Interviewer: The target is phosphoribosylglycinamide formyltransferase from Actinomycetes: MPHPVMFSEHDPGLADVRAIALAFPGAVEKISWGRPVFCAPKMFAVYGGSEKGEAKGVHVPYPHALLIKVDDSDRRALVQDRRYFFPAYLGPFGWLGLDLTATVVDWTEVRELLDASYRMVAPKKLLRQLDQRQSGSGPDMIRSETP

The starting binder is: MKKKQKKKIKKLLKEAEKEFIEFAKENGIDEKKIKKFFKKLVKKLFKLIKKDKKKLEDFEEEFYIKLDNPIMEDPEFQMMVGNFFDEFYEILKQ

The predicted pose of the binder on its target:
Amino acid sequence: MPHPVMFSEHDPGLADVRAIALAFPGAVEKISWGRPVFCAPKMFAVYGGSEKGEAKGVHVPYPHALLIKVDDSDRRALVQDRRYFFPAYLGPFGWLGLDLTATVVDWTEVRELLDASYRMVAPKKLLRQLDQRQSGSGPDMIRSETP
Amino acid sequence: MKKKQKKKIKKLLKEAEKEFIEFAKENGIDEKKIKKFFKKLVKKLFKLIKKDKKKLEDFEEEFYIKLDNPIMEDPEFQMMVGNFFDEFYEILKQ
Repeated sequence: MPHPVMFSEHDPGLADVRAIALAFPGAVEKISWGRPVFCAPKMFAVYGGSEKGEAKGVHVPYPHALLIKVDDSDRRALVQDRRYFFPAYLGPFGWLGLDLTATVVDWTEVRELLDASYRMVAPKKLLRQLDQRQSGSGPDMIRSETP
Repeated sequence: MKKKQKKKIKKLLKEAEKEFIEFAKENGIDEKKIKKFFKKLVKKLFKLIKKDKKKLEDFEEEFYIKLDNPIMEDPEFQMMVGNFFDEFYEILKQ
């Protein structure tokens, strides 16, 4: 038996995170140590996390959080923001956690965080597909404006 | 060690082995290397249970260095290993 699941399907923000994360080229969801993980093919996001506490083996739980990889310049700014935390095990690899229940979620911000994290881990083939979607969506999406 | 703790640890070890093997399959990593790593981990953990809980932290650091594989730098793998050790340590505190 794998590790028991550590989330519920109706958890705050999970449906929105899934909708955004799974729209990226090649993105799939799997369960890793009981948590939803989004990969393309390497992990670029996790739903749910924790922060290490003061005592060995003690954690501060963040069951309703988005974990994402952040570049160094953005990380310096975001670590000053109380909405973000240093996730256990992933923090040393440049990841941050955003508590989806701490304040009203800015989903434009979350989309940007997921895009940036995806771009740091995804292979060039998938990045080219993403660039084509984002740059080419206007001409292909525009029908004739004339009546 | 209490009988209840031993039962919880055995359950955790089965769960962890399943998680590690599935990770290896998904990442094209030789399952034989992961099974060997896990056997060494379990053997050292039971030896630690017999000795002194204070050495758990030292064991963890020493054992990770010995797995010569790029997987040790994979964030998902590190998250899985970290979660395993913390749950193991939590059971020992009971």

Designer: Every structure and outcome here reflects a computed prediction of the interface, not a laboratory measurement.

Interviewer: The first trial makes E15I, Y64P and N83Y in the binder. What happens?

Designer: Predicted affinity rises, and this becomes the parent sequence. In helix 1, I15 keeps touching target H3 but leaves P2. In helix 4, Y83 meets target W33 and Y89 as the asparagine did, and its ring may suit those aromatic neighbours better. P64 in helix 3 makes no stable contact. No single mutation can take the credit.

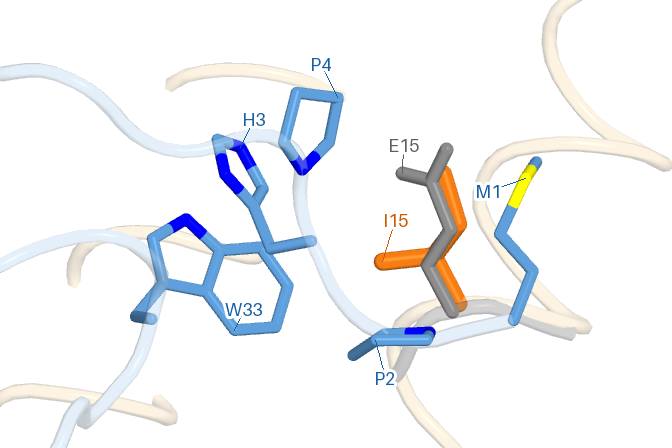
E15I near target P2 and H3, with the old side chain gray, the new one orange and target residues blue. In every panel, a dashed line is a polar contact in that particular model; the text goes by what most predictions agree on, which may be fewer bonds.

Interviewer: What about K14I, E57A, M79K and D86N?

Designer: Predicted binding is much weaker, and the binder sits differently. M79 lay against target L90, whereas K79 meets target W33; a charge probably fits the methionine's greasy site poorly. A57 loses target K56, N86 loses the hydrogen bonds to target H59 and Y89, and I14 has no lasting partner.

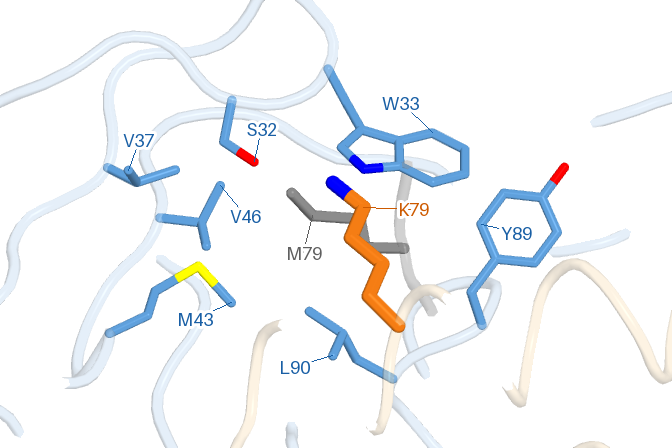
M79K with target W33, M43, V46 and L90.

Interviewer: And A16M, N27D and E60S?

Designer: They are expected to reduce affinity greatly. D27 gains a salt bridge to target K42, but the binder shifts, and positions 12 and 16 come off target W33. Methionine may be too bulky where alanine fitted against that ring. Position 60 only grazes the target before and after.

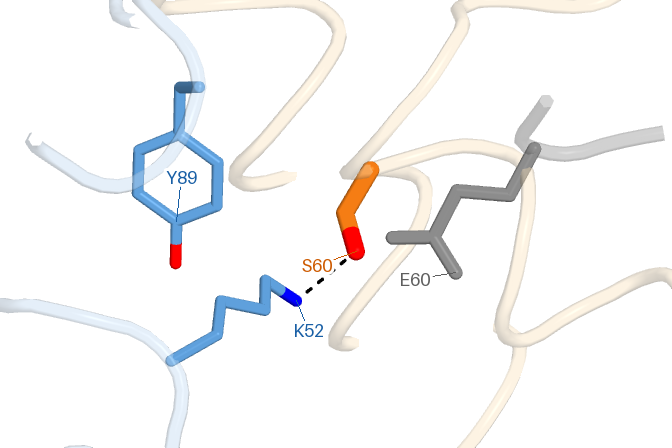
E60S with target K52 and Y89, the old binder overlaid on the new pose.

Interviewer: How do F63N, E76Y, Q78R and E87M fare?

Designer: Predicted affinity falls sharply. Y76 still hydrogen-bonds to target S32 but gives up the salt bridge to target K30. M87 rests against target P4 and W33, without the glutamate's hydrogen bonds to H3 and W33. R78 stays on target F93. Added packing apparently cannot replace those polar links.

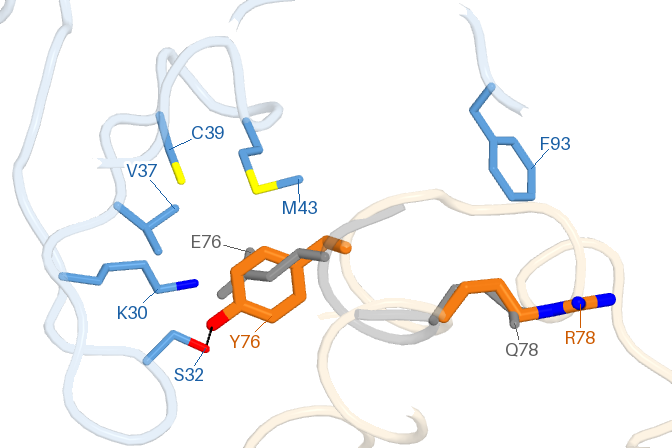
E76Y and Q78R with target K30, S32, M43 and F93.

Interviewer: What comes of F20H, F23D, E26D and E57D?

Designer: The set is predicted to be very harmful. D57 keeps target K56, but positions 23 and 26 lose target K30, and the shifted helix 1 sheds packing on target H3 and W33. Binder F20 and F23 had little contact with the target, so their job may be to support the binder's fold.

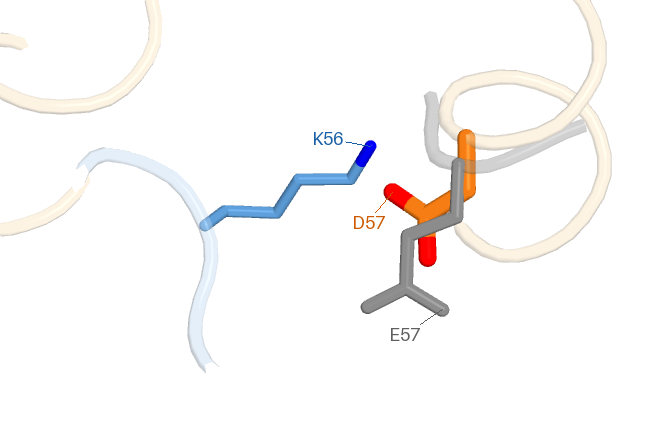
E57D beside target K56, the old binder overlaid on the new pose.

Interviewer: Suppose the mutations are F20H, E26K, P75K and E76D.

Designer: That variant is predicted to bind far more weakly, and it cannot be placed reliably. Binder E26 and E76 both paired with target K30. Reversing one charge and shortening the other side chain could undo that pairing, while K75 adds positive charge near target lysines.

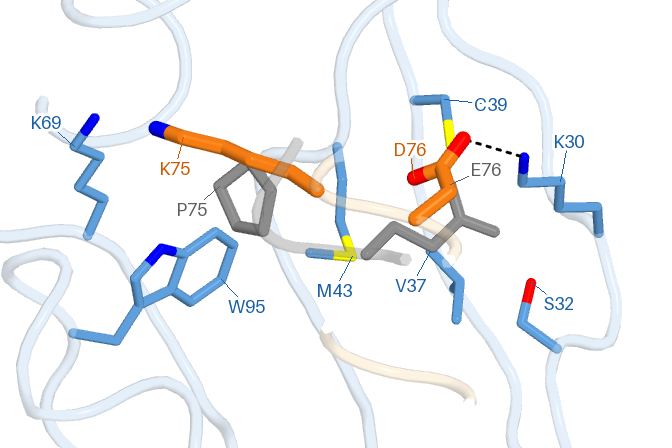
E76D and P75K with target K30, S32, K69 and W95.

Interviewer: What do E19R, E26Q and E76Q do?

Designer: Predicted affinity drops steeply, and the pose moves. Neither glutamine can form the old salt bridge to target K30, suggesting that charge matters there. R19 still touches target W33 but loses the glutamate's hydrogen bonds to the backbone of target H3 and W33, which probably help position helix 1.

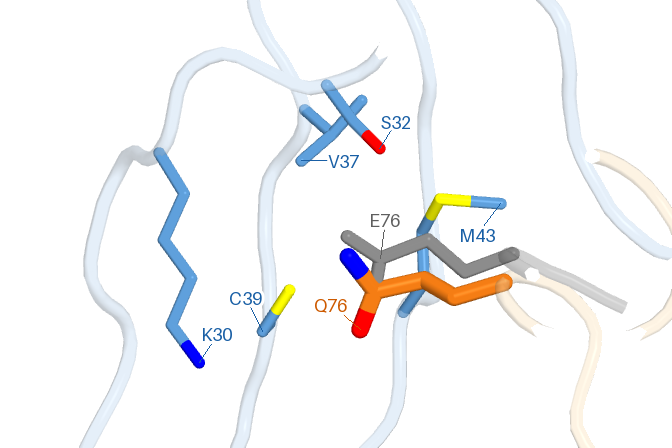
E76Q with target K30, S32 and M43.

Interviewer: And K11A, F23N, F84L and E87K?

Designer: Predicted binding is far weaker. None of the new side chains holds a stable contact. The packing of binder F84 on target W33 disappears, as do the hydrogen bonds from E87 to target H3 and W33. Helix 3 picks up target K52, K56 and H59, seemingly without compensating.

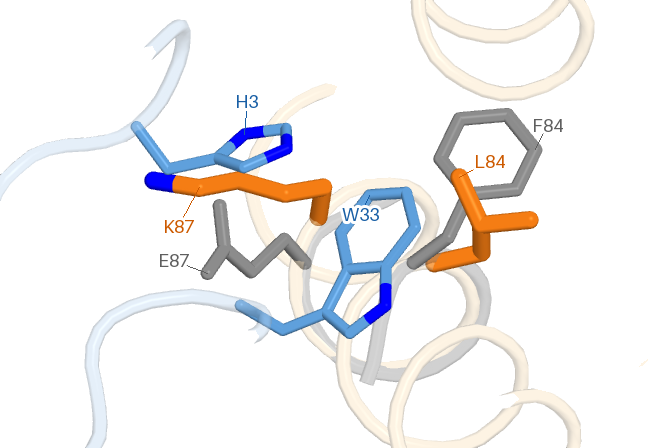
E87K and F84L beside target H3 and W33.

Interviewer: How about E57V, E60A, P75D and D86F?

Designer: Together they are predicted to be helpful, and all enter the parent sequence. P75 only brushed the target, but D75, at the start of helix 4, forms a salt bridge with target K69 and a hydrogen bond with W95. That plausibly contributes, though it is not tested alone. F86 trades hydrogen bonds for packing on target H59, so those bonds look dispensable. V57 keeps target K56, and A60 remains marginal.

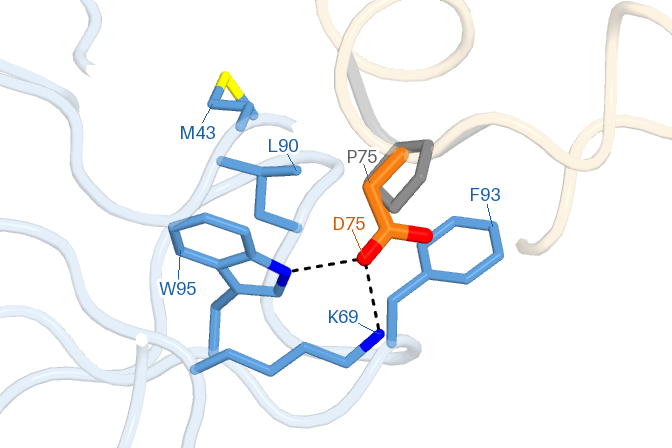
P75D with target K69, F93 and W95.

Interviewer: What follows from E61M, D75V, E76P and F84N?

Designer: They are expected to reduce affinity severely, leaving no dependable pose. The acids that paired with target K69 and K30 are gone, along with the phenyl ring against target W33. Proline at binder position 76 might also alter how helix 4 begins.

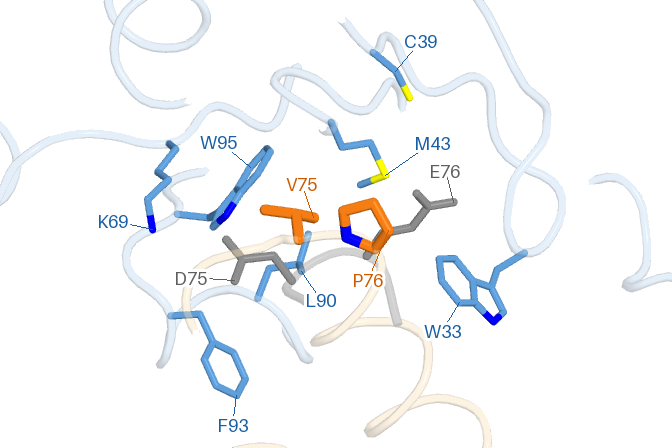
D75V and E76P with target M43, K69 and W95.

Interviewer: And E19S, E26N, M79F and Y83V?

Designer: Predicted affinity falls a long way. S19 loses the hydrogen bonds to the target backbone, probably for lack of reach, and N26 cannot form a salt bridge with target K30. F79 touches target Y89 and L90 but leaves M43 and V46, which flexible methionine reached. V83 keeps the tyrosine's partners with a smaller surface.

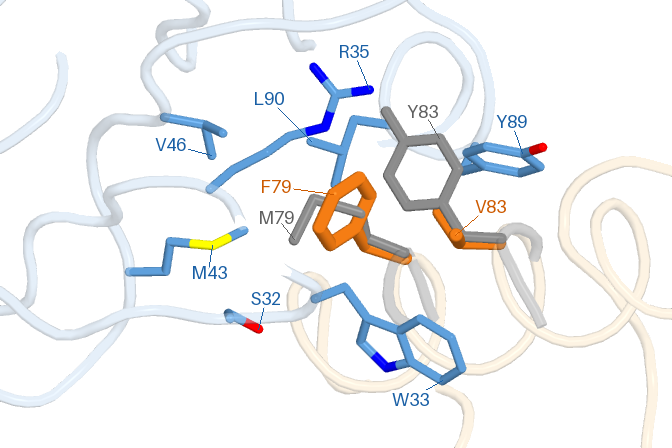
M79F and Y83V with target W33, M43, V46, Y89 and L90.

Interviewer: What happens with E61K, E76V, F86D and E90Q?

Designer: The variant is predicted to bind much more weakly, and its placement is uncertain. Valine cannot reproduce the bonds from E76 to target K30 and S32, and K61 may repel target K52. Aspartate at 86 was present in earlier parent sequences, so it is a less likely cause on its own.

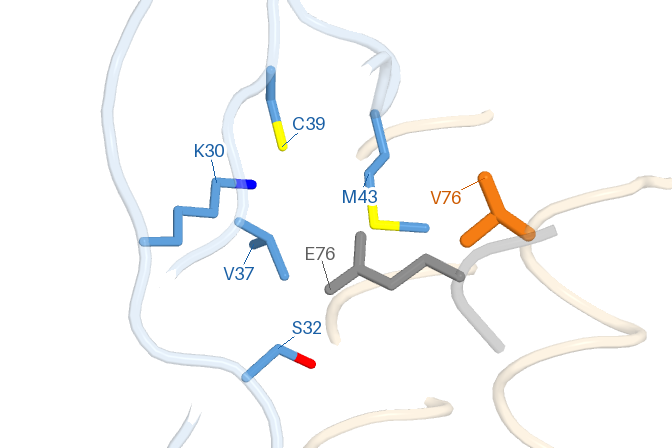
E76V with target K30, S32 and M43.

Interviewer: How do P64R, D74A, Q78D and E87G turn out?

Designer: They are predicted to be highly harmful. With no trustworthy pose, only the old contacts offer clues. Binder P64 and Q78 lay against target F93, D74 in the loop paired with target K42, and E87 bonded to target H3 and W33. Glycine removes that side chain and may loosen helix 4.

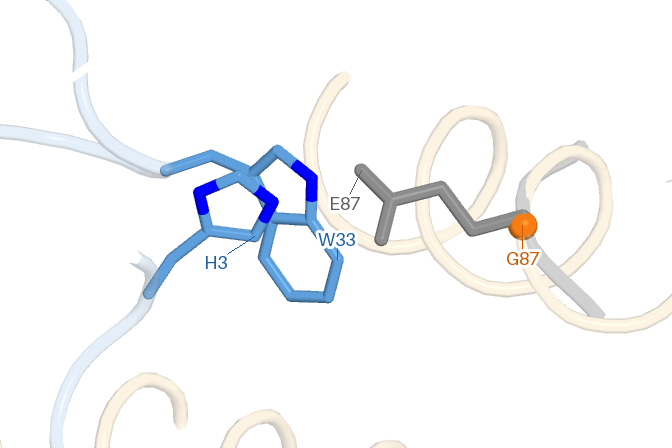
E87G with target H3 and W33, the variant overlaid on the earlier design's pose.

Interviewer: What about L12N, D58W, M79F and G82T?

Designer: Predicted binding is much weaker. N12 loses target W33, W58 loses the salt bridge to target K56, and F79 again misses target M43 and V46. Binder G82 made a backbone hydrogen bond to target Y89, whereas threonine only leans on it, perhaps obstructing the close approach.

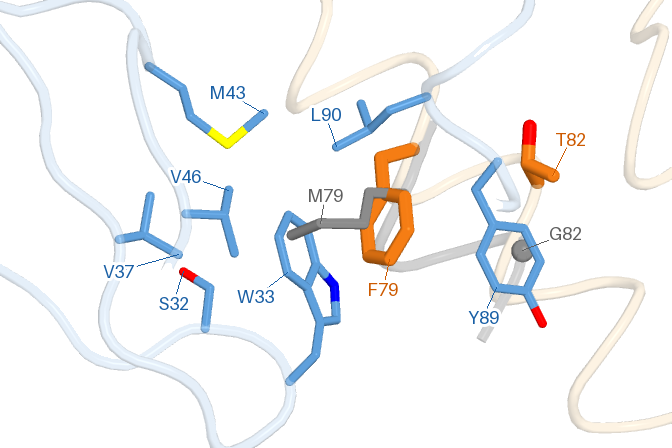
M79F and G82T with target W33, M43, V46 and Y89.

Interviewer: And K18S, E26D, L45I and Q78L?

Designer: These are expected to enhance affinity, and they are kept. L78 touches target Y89 as well as F93, a plausible hydrophobic match. S18 gives up target P2 but hydrogen-bonds to the backbone of target M1. D26 retains the salt bridge to target K30, so the earlier loss with E26D probably depended on its context. I45 has no stable target contact.

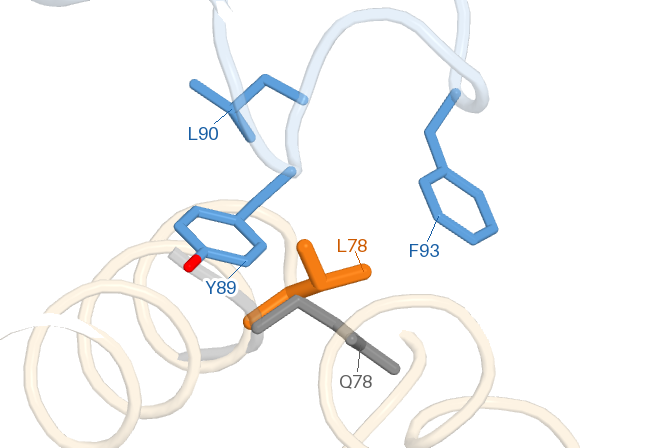
Q78L with target Y89, L90 and F93.

Interviewer: Which design is best overall?

Designer: The one from that trial, which is predicted to bind far more tightly than the start. It carries E15I, K18S, E26D, L45I, E57V, E60A, Y64P, P75D, Q78L, N83Y and D86F: MKKKQKKKIKKLLKIAESEFIEFAKDNGIDEKKIKKFFKKLVKKIFKLIKKDKKKLVDFAEEFPIKLDNPIMEDDEFLMMVGYFFFEFYEILKQ

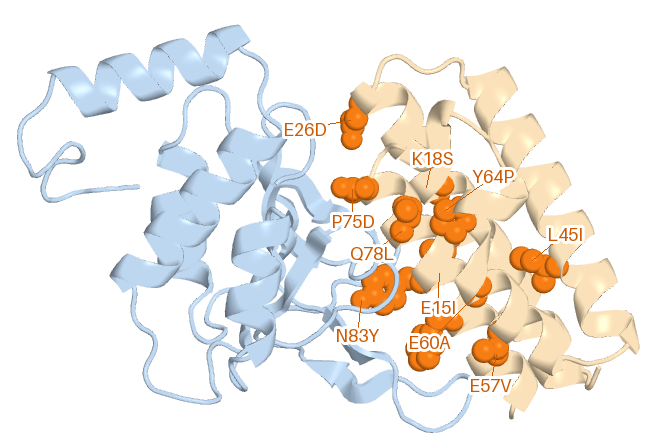
The final complex, with the target pale blue, the binder pale orange and side chains that differ from the start as orange spheres.

Interviewer: What does this target want from a binder?

Designer: The predictions favor acids facing its lysines: binder D26 and E76 at target K30, D74 at K42, D75 at K69, D58 at K56 and E61 at K52. They also favor surrounding target W33 with binder L12, A16, Y83 and F84, while binder E19 and E87 hydrogen-bond to target H3 and W33.

Along helix 4, they favor leucine at 78 against target Y89 and F93, flexible methionine at 79 against target M43, V46 and L90, glycine at 82 beside target Y89, and phenylalanine at 86 on target H59.

They argue against replacing binder E19, E76, F84 or E87, putting lysine or phenylalanine at 79, or adding bulk at 16 or 82. Since the mutations always come in groups, each single-position preference remains an inference.